The target is the exodeoxyribonuclease V alpha subunit from Pseudomonadota.

Target sequence: MKTSSNLPHNTDHPQEKLQGSVERVTFHSESSGFCVLRVKVKGQRELITVIGSAASATAGEYIDCLGFWVNDRQHGQQFKTVSIKIVPPTTAKAV

Starting nanobody, numbered sequentially along the chain: QVQLQESGGGLVQPGGSLRLSCAASGTLVRNTALGWYRQAPGKERELVASIELGGITEYAESVEGRFTISRDNVKNTLYLQMNSLKPEDTAMYYCRDFISDSWGQGTQVTVSS

Computed backbone of the complex, before any changes:
């Protein structure tokens, strides 16, 4: 919840990184790019809700995001993005 | 826990108007992204209107110009104003919180002469 954040509003926070595979696209607007994604992130037991803007959003894609974590008790952990970049899937046997 | 409850459906003549309400609890309507869907008998559920976090709205082509989605932050309620109703608008209407992926139970709209 943006307005209930304990973070200082006038302090620059370093952007954080999040990478993972898109498990589901809950919503995507083709006109504005707004999207709500469920993302599988290594080291996280539960899917992470990623909110942002992207020209396309497809389940199965691997994404690299810059943004900030937001705590919301009703919606769980969310990652609000400044940018979303679709990247090639990482494989252990790519050679 | 997000809970959504629709109301305001009913029987209306073609050309008439209805306003649907979706009362929310467990979330604030200004802090989430919401939408109205409808499902006619024998058809898949379709997105009718949406309002995203920044307040940008979008509409299905079939309802654009006739339907208006809005939020009331004081009542914590999502609305769908439906004008110039047509028989093809007959459906069960549902609200959805995209962030929690929560649905209401639906309200029936029937447009019949």
């Amino acid at each position: 919840m943006k307005t209930s954040s304990n973070l200082p509003h006038n302090t620059d926070h370093p952007q954080e990184k999040l990478q993972g595979s898109v498990e589901r696209v809950t919503f995507h607007s083709e006109s504005s790019g707004f999207c709500v994604l469920r993302v599988k992130v290594k080291g996280q037991r539960e899917l992470i809700t990623v909110i942002g803007s992207a020209a396309s959003a497809t389940a199965g894609e691997y994404i690299d995001c810059l943004g900030f974590w937001v705590n919301d008790r009703q919606h769980g952990q969310q990652f609000k993005t400044v940018s979303i970049k679709i990247v090639p899937p990482t494989t252990a046997k790519a050679v | 826990q997000v809970q959504l409850q629709e109301s305001g459906g009913g029987l209306v003549q073609p050309g008439g108007s209805l306003r649907l309400s979706c009362a929310a609890s467990g979330t604030l309507v200004r802090n989430t992204a919401l939408g109205w869907y409808r499902q006619a008998p024998g058809k898949e559920r379709e997105l009718v209107a949406s309002i995203e976090l920044g307040g940008i709205t979008e509409y299905a082509e079939s309802v654009e110009g006739r339907f208006t989605i809005s939020r009331d932050n004081v009542k914590n309620t999502l609305y769908l104003q439906m004008n110039s109703l047509k028989p093809e608008d007959t459906a069960m209407y549902y609200c959805r919180d995209f962030i929690s992926d929560s649905w209401g139970q639906g309200t029936q709209v029937t447009v019949s002469s």

All structures and outcomes here come from computational prediction, and none has been confirmed by experiment.

The first mutant changes the binder's Arg96 to Gly and Ile99 to Val, both in CDR3, and it scores below the starting design. Glycine cannot make the arginine's hydrogen bond to the backbone of target Thr26. Valine still rests against target Ile51, but gives up the isoleucine's packing with His75 and its backbone hydrogen bond to Arg38. Either change could be responsible, and the starting design remains the running best.

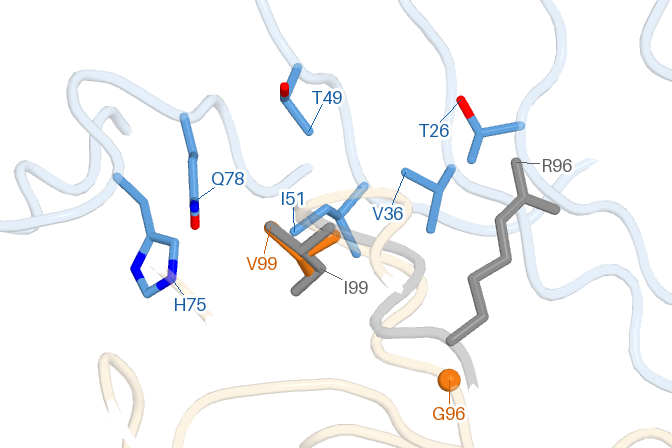
Arg96 to Gly and Ile99 to Val near target Thr26, Ile51 and His75, with old side chains gray, new ones orange and target residues blue. Only one of the repeated predictions is pictured each time, with dashes for its possible hydrogen bonds; only those that persist from model to model count as bonds in the text.

Changing Ser50 to Glu in CDR2 and Phe98 to Tyr in CDR3 is strongly disfavored by the calculation. Both original residues lie against target Phe27, and the mutant has no reliably predicted placement. A charge beside that aromatic ring may be costly, but its effect cannot be separated from the tyrosine's.

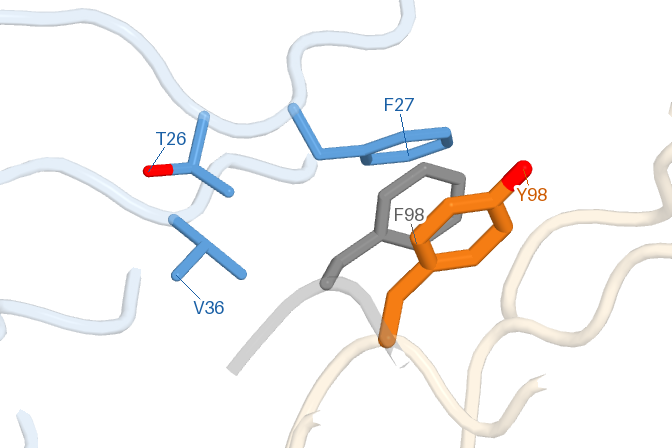
Phe98 to Tyr beside target Thr26, Phe27 and Val36.

Pairing Phe98 to Tyr with Ile56 to Ser in CDR2 gives a mutant that ranks lower. Neither residue at position 56 makes a consistent contact, while the tyrosine keeps target Phe27 and adds Thr26. The contacts do not explain the decline, though burying the extra hydroxyl might carry a cost.

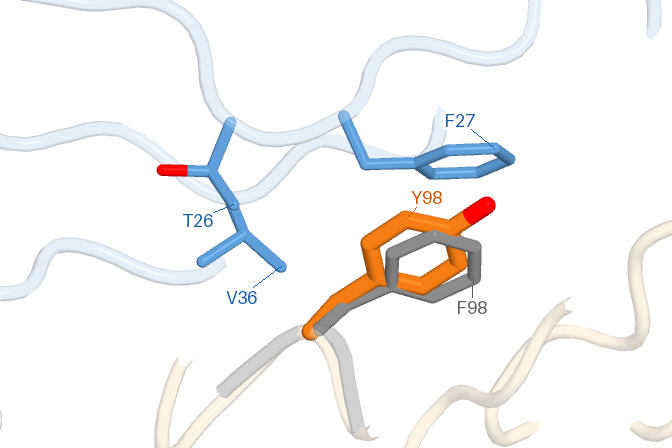
Phe98 to Tyr among target Thr26, Phe27 and Val36.

Two CDR2 changes, Glu52 to Asp and Glu58 to Asp, are together predicted to strengthen binding. Each keeps the charge and shortens the side chain by a methylene. Asp52 stays against target Phe34 and gains a hydrogen bond to target Ser32. Asp58 keeps the hydrogen bonds to target Ser29 and Ser31, although the packing against Ser29 goes. Shorter acids seem to fit this cluster of hydroxyl donors, and both are carried into the new running best.

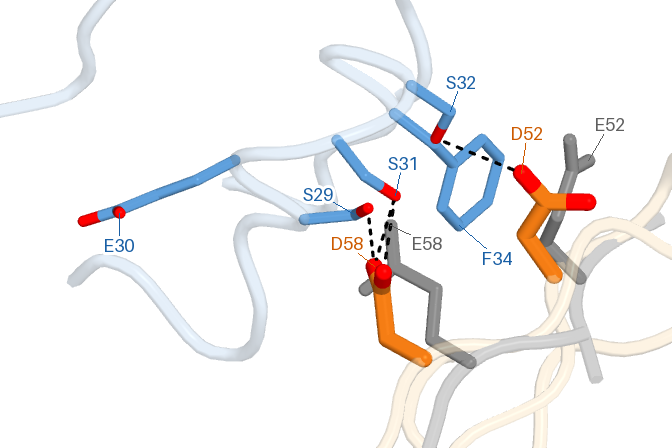
Glu52 to Asp and Glu58 to Asp with target Ser29, Ser31, Ser32 and Phe34.

The next mutant combines Gly26 to Glu and Thr27 to Ser in CDR1 with Ile56 to Tyr and Asp97 to Ile, and it ranks far lower. In the running best, Gly26 grazes target Gln74, Ile56 now leans on target Ser32, and Thr27 and Asp97 hydrogen-bond to target His75. An isoleucine side chain cannot replace the aspartate's bond, but the mutant's placement is too uncertain to identify a cause.

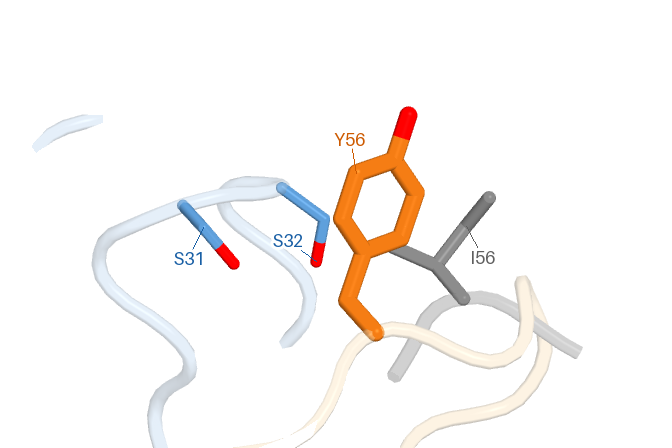
Ile56 to Tyr beside target Ser31 and Ser32.

With Asp97 to Lys and Phe98 to Tyr, the nanobody scores far below the running best. Beforehand, Asp97 bonds to target His75, while Phe98 meets target Phe27 and makes a backbone hydrogen bond to Arg38. No dependable complex emerges afterward. Reversing the charge beside the histidine plausibly adds to any cost of the tyrosine.

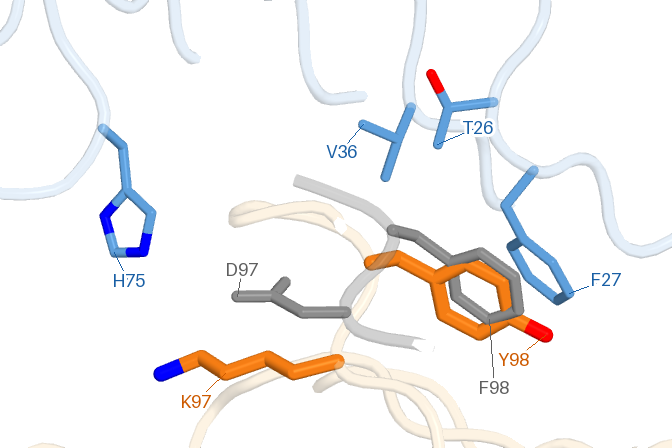
Asp97 to Lys and Phe98 to Tyr near target Phe27 and His75.

Further along CDR3, Ser100 to Glu with Asp101 to Thr is predicted to weaken binding greatly. Where the serine only brushes target Arg38 and His75, the glutamate hydrogen-bonds to His75 and Gln78, but it also brings its negative charge near target Asp72. Position 101 loosens its contact with target Thr26, and His75 loses both its bond to binder Asp97 and its packing with binder Ile99. New hydrogen bonds apparently fail to repay the repulsion and the lost contacts.

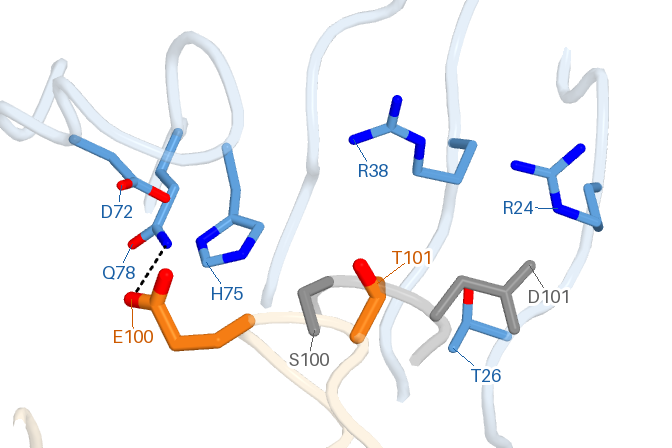
Ser100 to Glu and Asp101 to Thr with target Thr26, Asp72, His75 and Gln78.

Changing Thr27 to Ile in CDR1 and Thr57 to Ile in CDR2 leaves the ranking about level. Ile27 trades a hydrogen bond to target His75 for packing against Gln74 and His75, and position 57 loses a faint contact with target Ser31. This suggests that nonpolar contact can stand in for the bond at position 27. Neither change is kept.

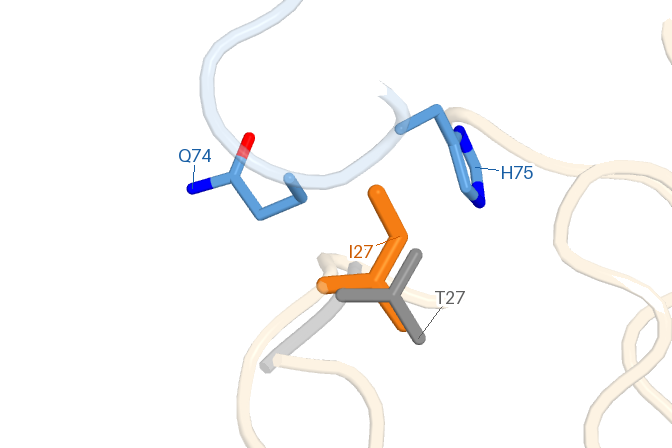
Thr27 to Ile beside target Gln74 and His75.

The calculation heavily disfavors Asp52 to Phe combined with Ser100 to Pro. Phenylalanine cannot make the aspartate's hydrogen bond to target Ser32, and proline restricts the CDR3 backbone near target Arg38 and His75. Either could matter, but the mutant has no trustworthy docked arrangement to inspect.

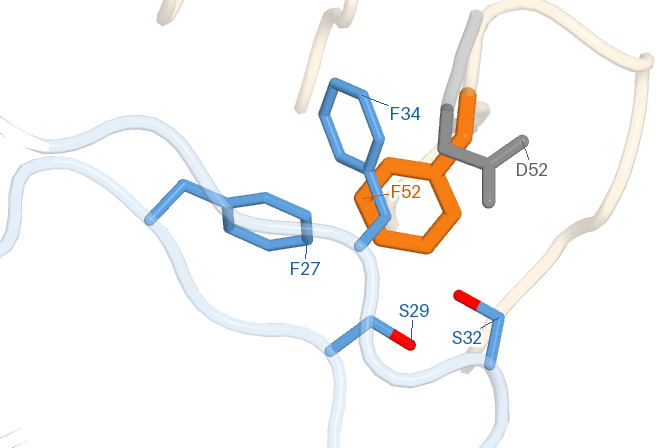
Asp52 to Phe, laid onto the running best's pose, near target Phe27, Ser32 and Phe34.

A mutant carrying Leu28 to Ile, Asp52 to Pro, Asp58 to Glu and Phe98 to Tyr ranks much lower. Leu28, in CDR1, has no regular target partner, but the other changes replace both aspartates facing the target's serines and the ring against target Phe27. Disturbing these patches together may be why the prediction finds no clear binding mode.

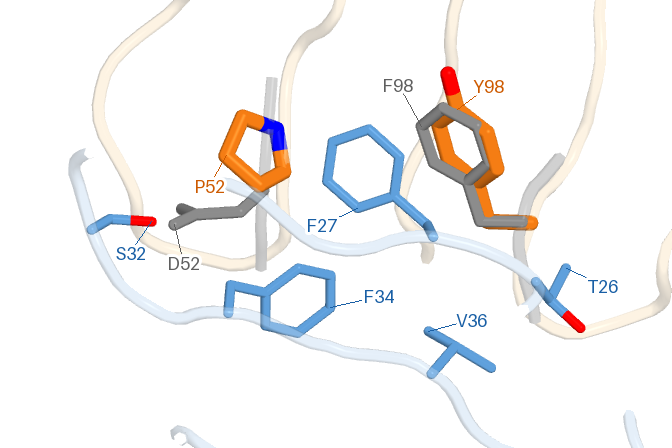
Asp52 to Pro and Phe98 to Tyr with target Phe27, Ser32 and Phe34.

Gly26 to Thr together with Ile99 to Glu is predicted to impair binding severely. The threonine makes fuller contact with target Gln74. The glutamate still lies against target Ile51 and His75 and adds a hydrogen bond to Gln78, but the backbone bond to Arg38 disappears. A likely cost is stripping water from a carboxylate to place it against nonpolar Ile51.

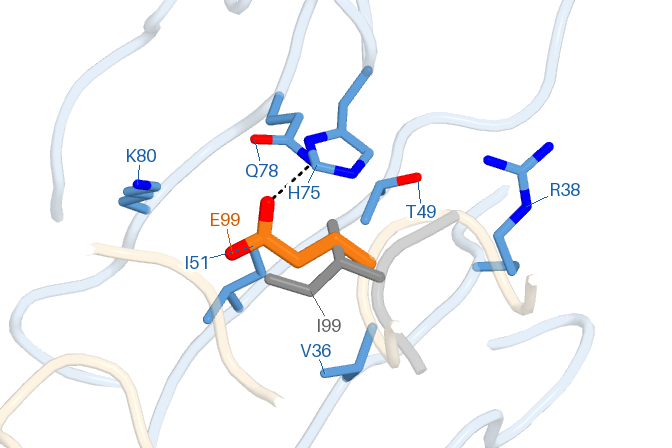
Ile99 to Glu among target Arg38, Ile51, His75 and Gln78.

Next come Phe98 to Tyr and Asp101 to Tyr, which score far below the running best. Tyr101 extends the aspartate's contact with target Thr26 to Arg38 and Thr49, hydrogen-bonding to the latter, and binder Ser100 settles against target His75. Tyr98 adds target Thr26 but loses the backbone bond to Arg38, and binder Asp97 loses its bond to His75. Added bulk seems a poor exchange for those polar links.

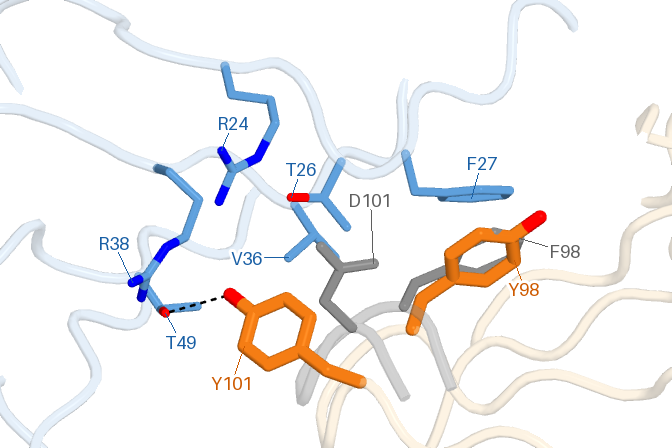
Phe98 to Tyr and Asp101 to Tyr near target Thr26, Phe27, Arg38 and Thr49.

The mutant with Thr32 to Asn in CDR1 and Arg96 to Tyr in CDR3 is strongly disfavored. In the running best these residues only skim target His75 and Thr26, respectively, and the mutant cannot be placed with confidence. Such light contacts do not account for so large a drop.

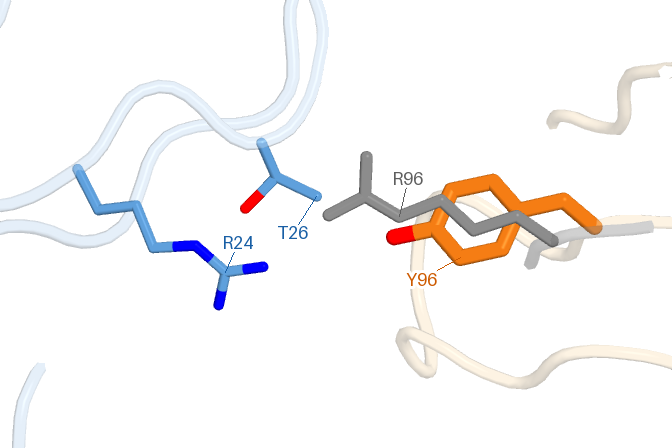
Arg96 to Tyr beside target Arg24 and Thr26.

Combining Ala33 to Met, Ile56 to Met, Ile99 to Phe and Ser100 to Gly is predicted to weaken binding sharply. Originally, Ala33 sits against target Phe34, Ile56 against target Ser32, and Ile99 against target Ile51 and His75, with Ser100 at the margin. Larger side chains at 33 and 99 may crowd these sites, though the modelled complex is too uncertain to show it.

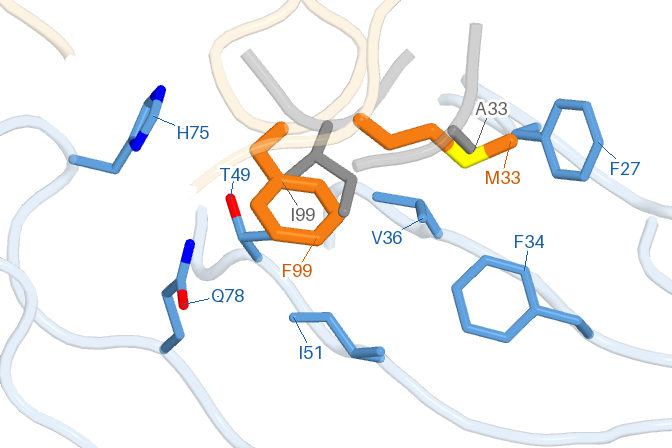
Ala33 to Met and Ile99 to Phe with target Phe34, Ile51 and His75.

With Thr32 to Tyr, Asp52 to Phe, Leu53 to Asp and Ile56 to Ser, the mutant scores about the same as the running best. The nanobody shifts on the target. Phe52 gives up the bond to target Ser32 and lies against Phe27 and Phe34, while position 53 exchanges target Phe34 for a salt bridge with Lys80. Binder positions 32, 50 and 56 lose their contacts, but Val2, Asn31 and Asp97 gain contacts with target Gln74, Gln78 and His75, respectively. Phenylalanine at 52 is therefore tolerable in some company, although these changes are not carried forward.

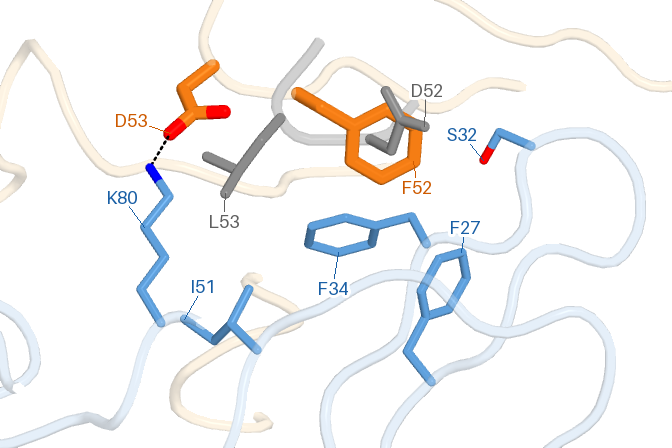
Asp52 to Phe and Leu53 to Asp near target Phe27, Phe34 and Lys80.

In CDR3, Asp97 to Glu with Asp101 to Gln ranks higher. The longer acid preserves the hydrogen bond to target His75. Gln101 keeps the packing with target Thr26, adds a hydrogen bond to it and reaches Arg38, while binder Ile99 gains contact with target Gln78. Glutamine's reach and its ability to both donate and accept hydrogen bonds may help, though neither change is tested alone. Both join the running best.

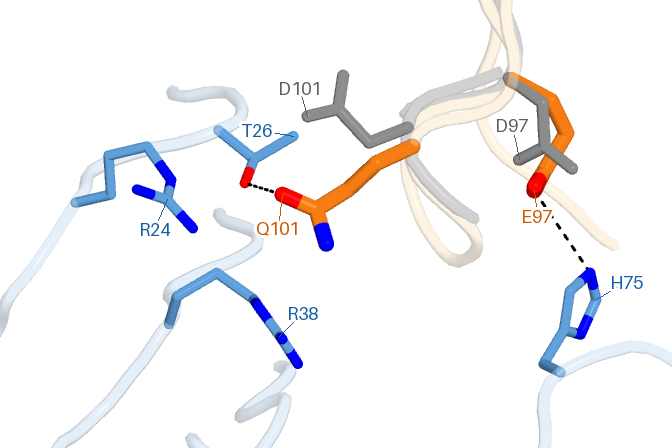
Asp97 to Glu and Asp101 to Gln with target Thr26, Arg38 and His75.

A mutant with Thr27 to Val, Leu28 to Ser and Thr32 to Ser in CDR1, plus Thr57 to Val in CDR2, is favored by the calculation. Val27 replaces the hydrogen bond to target His75 with packing against Gln74 and His75, while binder Ser32 turns a marginal contact with that histidine into a hydrogen bond. Ser28 and Val57 only graze target Gln74 and Ser31. Elsewhere, Gln101 gains a hydrogen bond to target Arg38 and loses its packing with Thr26. The benefit may come from CDR1 supplying both packing and a polar partner for His75. All four changes are kept.

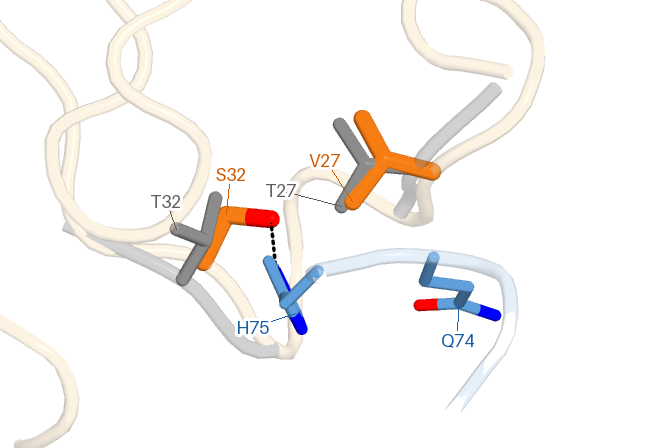
Thr27 to Val and Thr32 to Ser beside target Gln74 and His75.

This mutant is the best design overall, ranking far above the start with a confidently predicted interface.

Final sequence: QVQLQESGGGLVQPGGSLRLSCAASGVSVRNSALGWYRQAPGKERELVASIDLGGIVDYAESVEGRFTISRDNVKNTLYLQMNSLKPEDTAMYYCREFISQSWGQGTQVTVSS

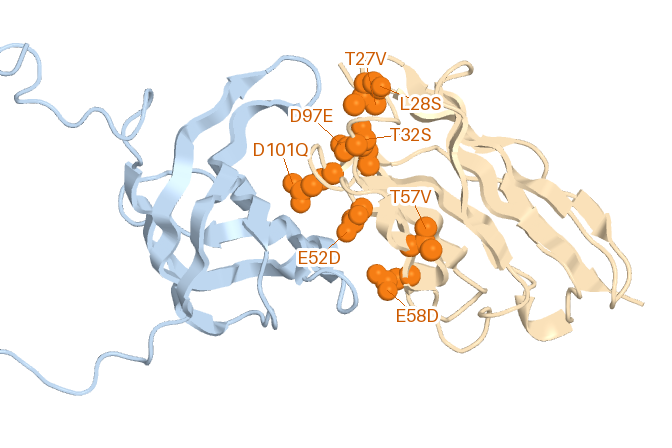
The whole final complex, with the target pale blue, the binder pale orange and side chains that differ from the start as orange spheres.

The predictions favor a binder that covers the target's aromatic rings and surrounds them with well-fitted hydrogen bonds. Binder Leu47, Ser50 and Phe98 cover target Phe27, while Ala33, Asp52 and Leu53 meet target Phe34. Short acids at 52 and 58 suit target Ser29, Ser31 and Ser32. Around target His75, the preferred set is an acid at 97, a small hydroxyl side chain at 32, and branched nonpolar residues at 27 and 99, with Ile99 also covering target Ile51. Glutamine at 101 links target Thr26 and Arg38.

The calculation disfavors every mutant with tyrosine at 98, without the acid at 97, or with a replacement for Arg96, Ile99 or Ser100. It also argues against an acid near target Asp72 or at binder position 50, and against bulky residues at 33 or 101. Because the changes always come in groups, these preferences are inferences about individual positions, and they may shift when the nanobody sits differently on the target.